# Reading an Interface by Mutation: A Minibinder on a PadR Family Regulator

The binder in these notes covers a patch of mixed character. Exposed aromatic rings and small nonpolar side chains lie beside backbone groups that can still hydrogen bond, with basic residues close by. The patch belongs to a PadR family transcriptional regulator from Alphaproteobacteria, and the binder is a small helical protein of 86 residues. Everything here, structures and binding outcomes alike, is computed; nothing has been measured.

Target sequence: MNVDSWQTQLRKGAAELVVLSLLRGRELYGLELLDRAGGSGGIVSDGTLYPLLARLEREGKLAGNWALADDAKIPRKYYRLTAEGEALVAEMQRLWRDFSAFVGAAIEERKDEPAPARPRRSLARRADP

Starting binder sequence: GSSSSLAELIRAVLLEILEMRESFSEDFEDDEDAADDFVYSIYELTQDFSDDEEITAFLKEIAAVILFSPDYEDSAEEMLEALEEQ

Co-folded model of the target and the binder:
Amino acid sequence: MNVDSWQTQLRKGAAELVVLSLLRGRELYGLELLDRAGGSGGIVSDGTLYPLLARLEREGKLAGNWALADDAKIPRKYYRLTAEGEALVAEMQRLWRDFSAFVGAAIEERKDEPAPARPRRSLARRADP
Amino acid sequence: GSSSSLAELIRAVLLEILEMRESFSEDFEDDEDAADDFVYSIYELTQDFSDDEEITAFLKEIAAVILFSPDYEDSAEEMLEALEEQ
């Protein structure tokens, strides 16, 4: 497997988490999402983002509404999380923290301390809370 | 005025996008490269209607909504209503 193929798999796996995370506590339209999540070295392309937004909207994780912001001349479709979307992203962020901690530990193994030896006195229970 | 002129531009682009959509299958949902190619084709189409980046970006979003939504006519109507409230 080459590095470009591996990176593509990583981006596909993370794209939904990133998009949902960007929408926590805010409303954004497609170009704002592309600017934050895309660009050079970003997680998503146009062809990844728009199908994803449509799917998340169909699944009830996002709601999208056309709105004309103050002083704007054209409307934009603003996306926001639904209650189901909020629950999903909270769970995904929790799982990501566990995953990234595990991966980080494995990557750093060459500098690891040896596992602590268990005492031969097996009757010793840890009294710590 | 300008809202009538912009509405006419949007309507013309929607007709073109609908025509393009009818020539594609529904399979590109699982093909990100095909989806990218289609979005790029819409972007090129929008260059023919305006040099304004904000208008071009807006037309690209309309295309994306139509590409992946069976309810695009309802969404387009909502968008036009938002434009007319200006």

In the starting model, helix 4 of the binder runs through the middle of the contact. Its E61 hydrogen bonds to the backbone of the target's G30 and L31, its A64 and F68 rest on the target's Y50, and its I62 and V65 rest on the target's W66. Helix 5 covers W66 from another side with S75, E78, M79 and A82. Helix 3 supplies A35 and D36, which meet the target's G47, while D36 also hydrogen bonds to S45.

Each trial mutates the best design so far, called the incumbent. The starting design is the first incumbent. Try guessing each result before reading on.

## 1. Trial 1: S75W

Mutant S75W; the target binding is predicted to be diminished. The incumbent stays. S75 sits on helix 5 of the binder, where it hydrogen bonds to the target's W66, partly through its own backbone. With tryptophan there, the model finds no placement it can trust, so no new contacts can be described. A likely reason is size: a large ring replaces one of the smallest side chains.

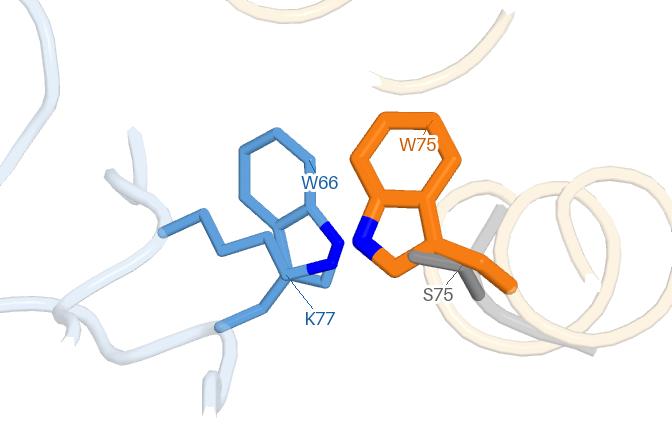
S75W on the binder, laid onto the earlier design's pose, near target residues W66 and K77, with the old side chain in gray, the new one in orange and the target in blue. Here and below, any dashes link polar atoms that lie close in one sampled model; the discussion ignores those that don't recur across predictions.

## 2. Trial 2: E61F

For the E61F variant, binding to the target probably deteriorates, according to the model. The incumbent stays. E61, on helix 4, hydrogen bonds to the backbone of the target's G30 and L31 and also touches Y50. Phenylalanine leaves the predicted pose too uncertain to read. Its side chain cannot hydrogen bond as glutamate's does, which may be what costs the design.

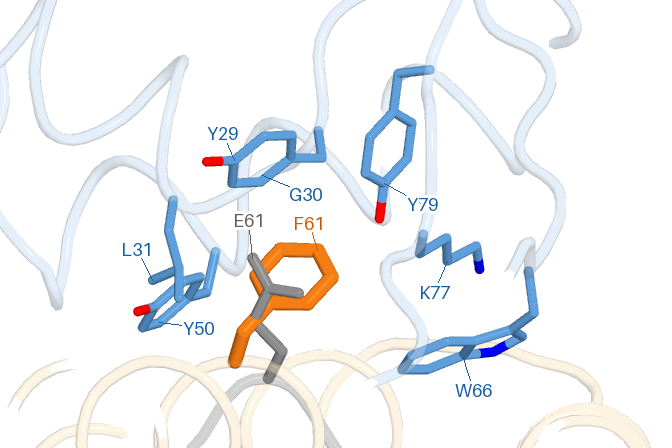
E61F on the binder, with target residues Y29, G30, L31, Y50, W66, K77 and Y79.

## 3. Trial 3: E61N

Honestly, the E61N mutant looks like a large improvement in predicted binding. It becomes the new incumbent. Asparagine gives up the glutamate's hydrogen bonds to the backbone of G30 and L31, but it rests against L31 and hydrogen bonds to the target's Y50. Elsewhere, the binder's I10 reaches P75, E32 gains a hydrogen bond to S45, and F58 trades P75 for L31, while L83 lets go of P75. Asparagine is polar but shorter and uncharged, which may suit a spot between a leucine and a tyrosine.

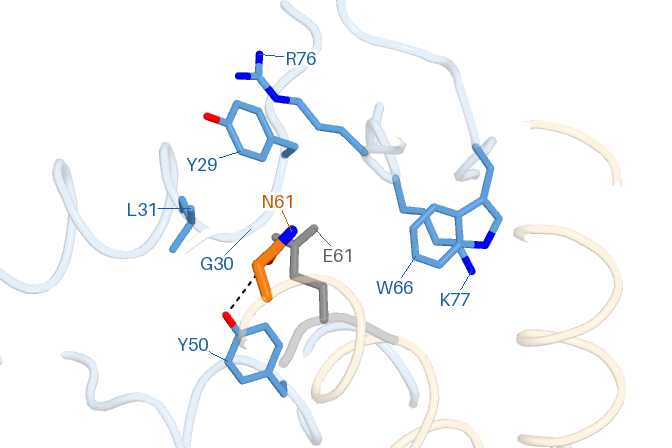
E61N on the binder, with target residues Y29, G30, L31, Y50, W66, R76 and K77.

## 4. Trial 4: A57I/S75Y

Mutant A57I/S75Y; the target binding is predicted to be strongly diminished. The incumbent stays. In the incumbent, A57 on helix 4 only grazes the target's L31, and S75 on helix 5 makes light contact with W66 and K77. The double mutant has no dependable pose. Both mutations add bulk, which may be the trouble, but the pair cannot be separated here.

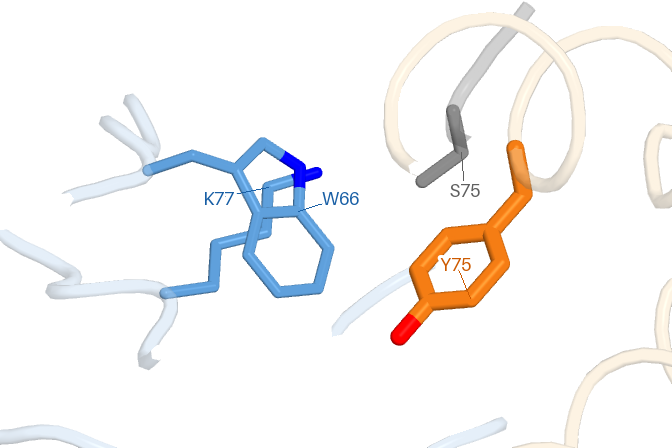
S75Y on the binder, with target residues W66 and K77.

## 5. Trial 5: A64L

For the A64L variant, binding to the target probably deteriorates, in the model's estimate. The incumbent stays. A64, on helix 4, lies against the target's Y50. Leucine keeps that contact and adds D46, and the binder's Y43 picks up a hydrogen bond to D46. In exchange, E32 and D36 both lose their hydrogen bonds to S45, and I10 loses P75. The extra bulk may be disturbing those polar contacts on helix 3.

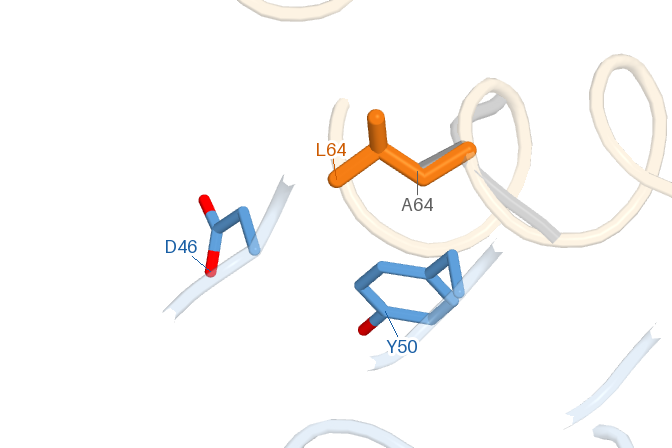
A64L on the binder, with target residues D46 and Y50.

## 6. Trial 6: A35R

Honestly, the A35R mutant looks like a long step backward in predicted binding. The incumbent stays. A35, on helix 3, sits against the target's G47. Arginine finds no lasting partner on the target, and the whole binder shifts. E32 loses its hydrogen bonds to S45 and T48, and I10 loses P75. A long, charged side chain probably cannot fit where a small one met a glycine.

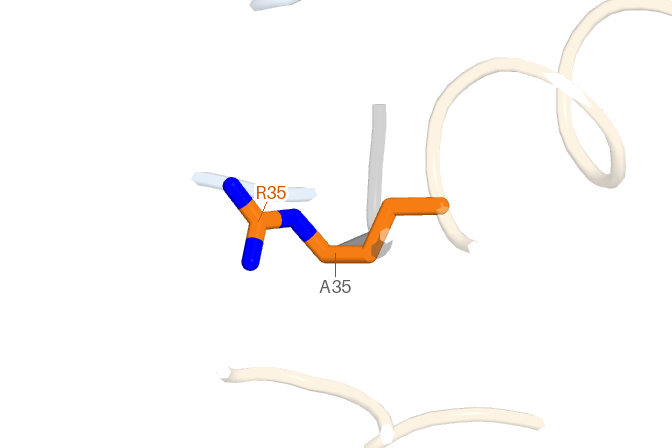
A35R on the binder, with the old binder laid onto the new pose and no target residue close enough to be drawn.

## 7. Trial 7: V65T

Mutant V65T; the target binding is predicted to be diminished. The incumbent stays. V65, on helix 4, touches the target's Y50, W66 and K77. Threonine keeps W66 and K77 but loses Y50, even as L83 regains P75. The two side chains are similar in size, so the likelier cause is polarity: a hydroxyl takes the place of a methyl group beside aromatic rings.

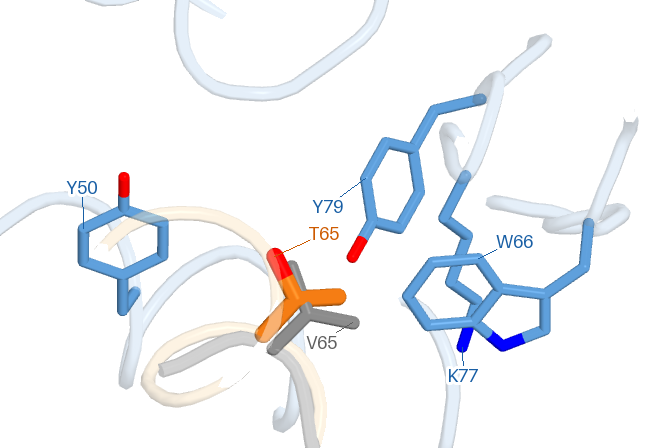
V65T on the binder, with target residues Y50, W66, K77 and Y79.

## 8. Trial 8: S69V

For the S69V variant, binding to the target probably deteriorates sharply, as modelled. The incumbent stays. S69 lies in the loop after helix 4, where it hardly meets the target's A54. Valine does settle on A54. The binder's E54 also forms a salt bridge with the target's R76, A57 reaches L31, and F58 reaches W66. Against this, I10 loses P75, A35 loses G47, and V39 loses D46. This mixed exchange does not account for so large a predicted drop.

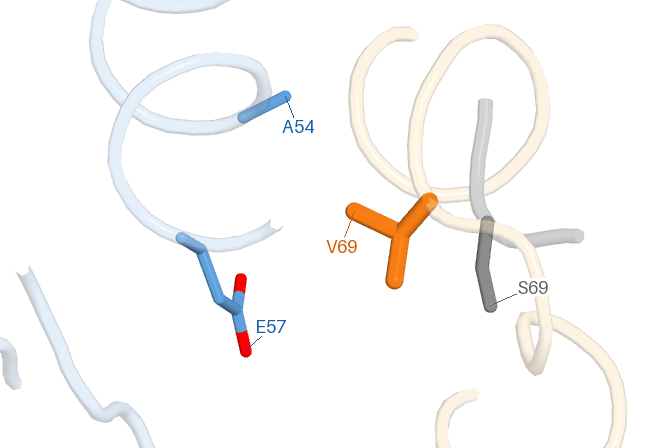
S69V on the binder, with the old binder laid onto the new pose and target residues A54 and E57.

## 9. Trial 9: A64S

Honestly, the A64S mutant looks like a big step backward in predicted binding. The incumbent stays. Serine still rests on the target's Y50, as alanine does. E32 gains a salt bridge with R11, L83 gains P75, and I62 swaps P75 for I74; I10 loses P75. These contacts do not explain the size of the fall. Serine's added polarity against a tyrosine ring is one possible factor.

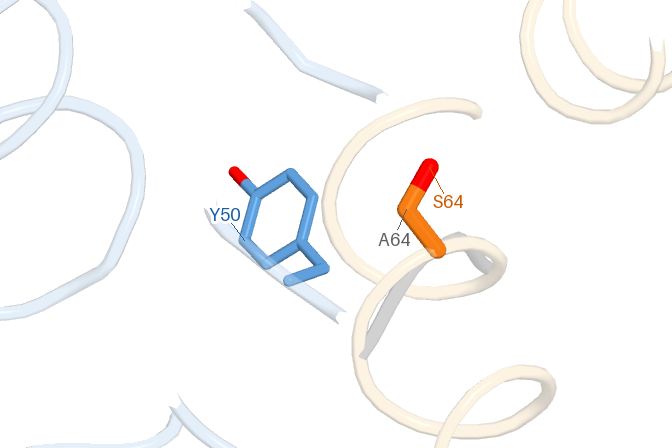
A64S on the binder, with target residue Y50.

## 10. Trial 10: Q86L

Mutant Q86L; the target binding is predicted to be strongly diminished. The incumbent stays. Q86 is the binder's last residue and has only slight contact with the target's L68. Leucine might seem a natural neighbor for another leucine, yet the model cannot place this variant reliably. Nothing in the old contact explains why.

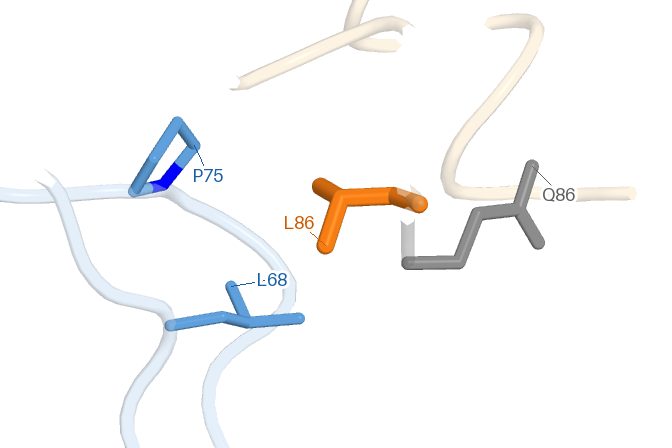
Q86L on the binder, with target residues L68 and P75.

## 11. Trial 11: L83E

For the L83E variant, binding to the target probably deteriorates a great deal, on the model's reading. The incumbent stays. L83, on helix 5, lies lightly against the target's L68, K73 and P75. With glutamate, no trustworthy pose emerges. K73 could in principle attract the new negative charge, but losing a nonpolar side chain beside L68 and P75 may matter more.

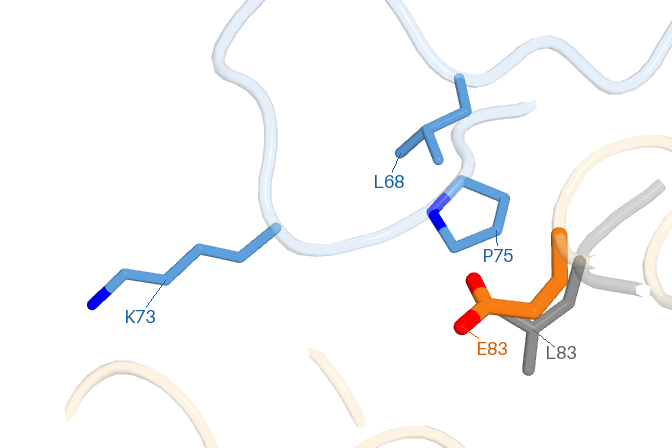
L83E on the binder, with target residues L68, K73 and P75.

## 12. Trial 12: I55D/Q86N

Honestly, the I55D/Q86N mutant looks like a clear improvement in predicted binding. It becomes the new incumbent. I55, on helix 4, has no lasting contact in the old pose; D55 touches the target's I74. At the chain end, N86 rests on L68, which Q86 only brushed. E32 also gains a salt bridge with the target's R11, and L83 gains P75, while I10 loses it. The mutations come together, so neither can claim the gain.

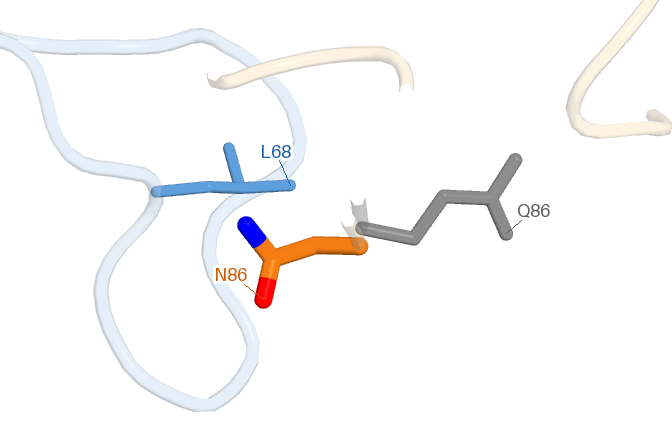
Q86N on the binder, with target residue L68.

## 13. Trial 13: V65T

Mutant V65T; the target binding is predicted to be strongly diminished, now against the new incumbent. That incumbent stays. As before, threonine keeps the target's W66 and K77 and loses Y50. This time L6 also loses K73, E32 loses G47, and A82 loses W66, with only a new contact from P70 to R58 in return. The polarity argument from the earlier V65T trial still fits.

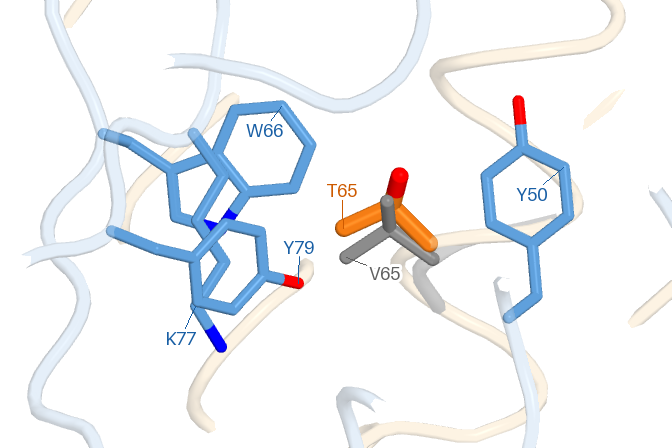
V65T on the binder, with target residues Y50, W66, K77 and Y79.

## 14. Trial 14: F58E

For the F58E variant, binding to the target probably persists about unchanged, in the model. The incumbent stays. F58, on helix 4, touches the target's Y29, L31, I74 and R76. Glutamate keeps the first three, adds a hydrogen bond to Y29, and forms a salt bridge with R76. I10 reaches P75 and N61 reaches Y29, while E32 loses G47. The new charge pairing may make up for the lost aromatic ring.

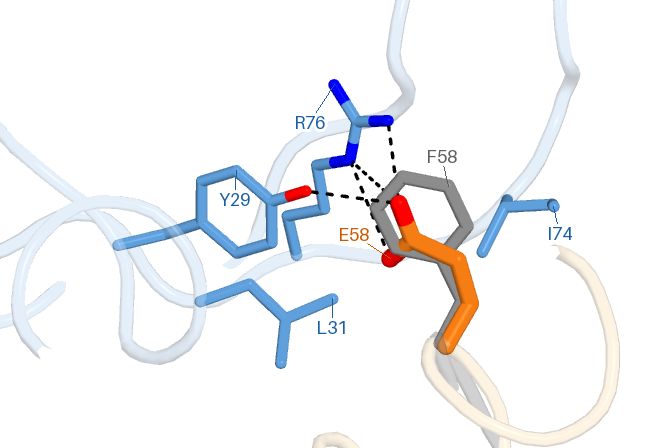
F58E on the binder, with target residues Y29, L31, I74 and R76.

## 15. Trial 15: I66V

Honestly, the I66V mutant looks like a severe step backward in predicted binding. The incumbent stays. I66, on helix 4, rests on the target's W66. Valine is also nonpolar, only slightly smaller, yet the predicted pose is no longer reliable. Lost bulk against the tryptophan is a plausible reason, though the drop is surprisingly large for so mild a change.

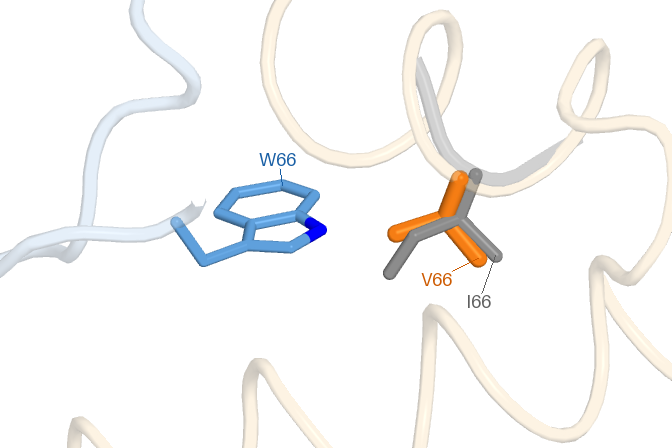
I66V on the binder, with target residue W66.

## 16. Trial 16: M79V/E81K

Mutant M79V/E81K; the target binding is predicted to be strongly diminished. The incumbent stays. Both residues are on helix 5. M79 covers the target's W66 and P75, while E81 has no lasting contact. The variant's pose cannot be trusted. The shorter valine may cover W66 less well, but the share of each mutation remains unknown.

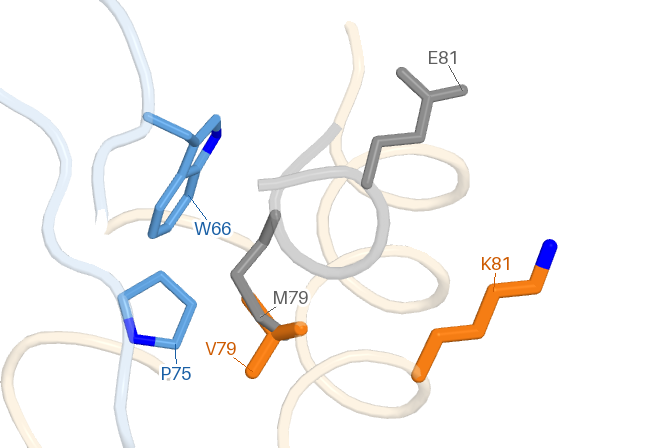
M79V/E81K on the binder, with target residues W66 and P75.

## 17. Trial 17: E29W/I62K

For the E29W/I62K variant, binding to the target probably deteriorates badly, the model suggests. The incumbent stays. E29, on helix 2, forms a salt bridge with the target's R58, and I62, on helix 4, touches W66, I74 and P75. The double mutant gives no pose worth interpreting. One mutation removes a charge that has a partner and the other puts a charge among nonpolar side chains; either could be responsible.

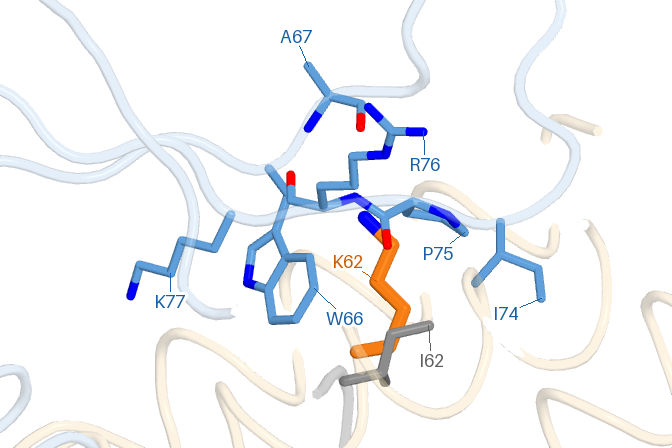
I62K on the binder, laid onto the earlier design's pose, with target residues W66, A67, I74, P75, R76 and K77.

## The Final Design

The best design overall is the incumbent from trial 12, which carries I55D, E61N and Q86N. Its predicted binding is far better than that of the starting design, and its modelled interface is well defined.

Final binder sequence: GSSSSLAELIRAVLLEILEMRESFSEDFEDDEDAADDFVYSIYELTQDFSDDEEDTAFLKNIAAVILFSPDYEDSAEEMLEALEEN

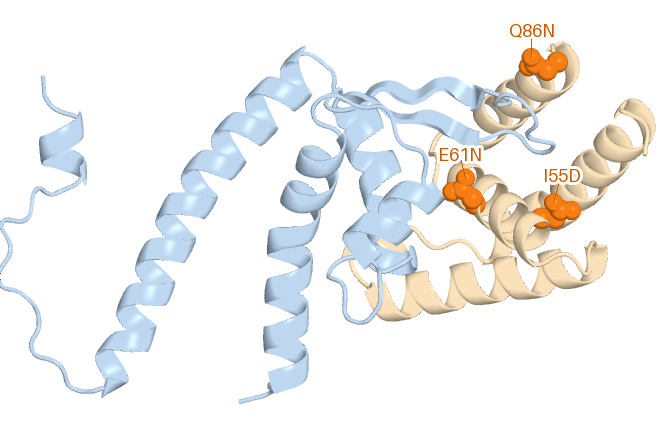
The whole final complex, with the target in pale blue, the binder in pale orange and the side chains that differ from the start as orange spheres.

## What This Target Wants from a Binder

The predictions favor a helix 4 that is nonpolar where it meets the target's Y50 and W66. Position 64 favors alanine, since both a larger leucine and a polar serine do worse. Position 65 favors valine over threonine in two backgrounds, and position 66 favors isoleucine over valine. Position 61 is different: it favors a short, neutral, polar side chain, with asparagine ahead of glutamate and phenylalanine. Position 58 is more forgiving, as phenylalanine and glutamate come out about even beside R76.

On helix 5, the predictions favor a nonpolar residue at 83, near L68 and P75, and a small one at 75. Tryptophan at 75 does worse alone, and tyrosine does worse alongside A57I. On helix 3, position 35 favors something small against G47, while E32 and D36 supply polar contacts to S45 and G47, and E32 also pairs with R11.

Some lessons stay tentative. M79, I62 and E29 all make sensible contacts, but each was changed only together with another residue. I55D and Q86N succeed as a pair, so their separate value is unknown, though leucine at 86 does badly. What the predictions disfavor most clearly is a charge at position 35 or 83, added polarity at 64 or 65, and a bulky ring at 75.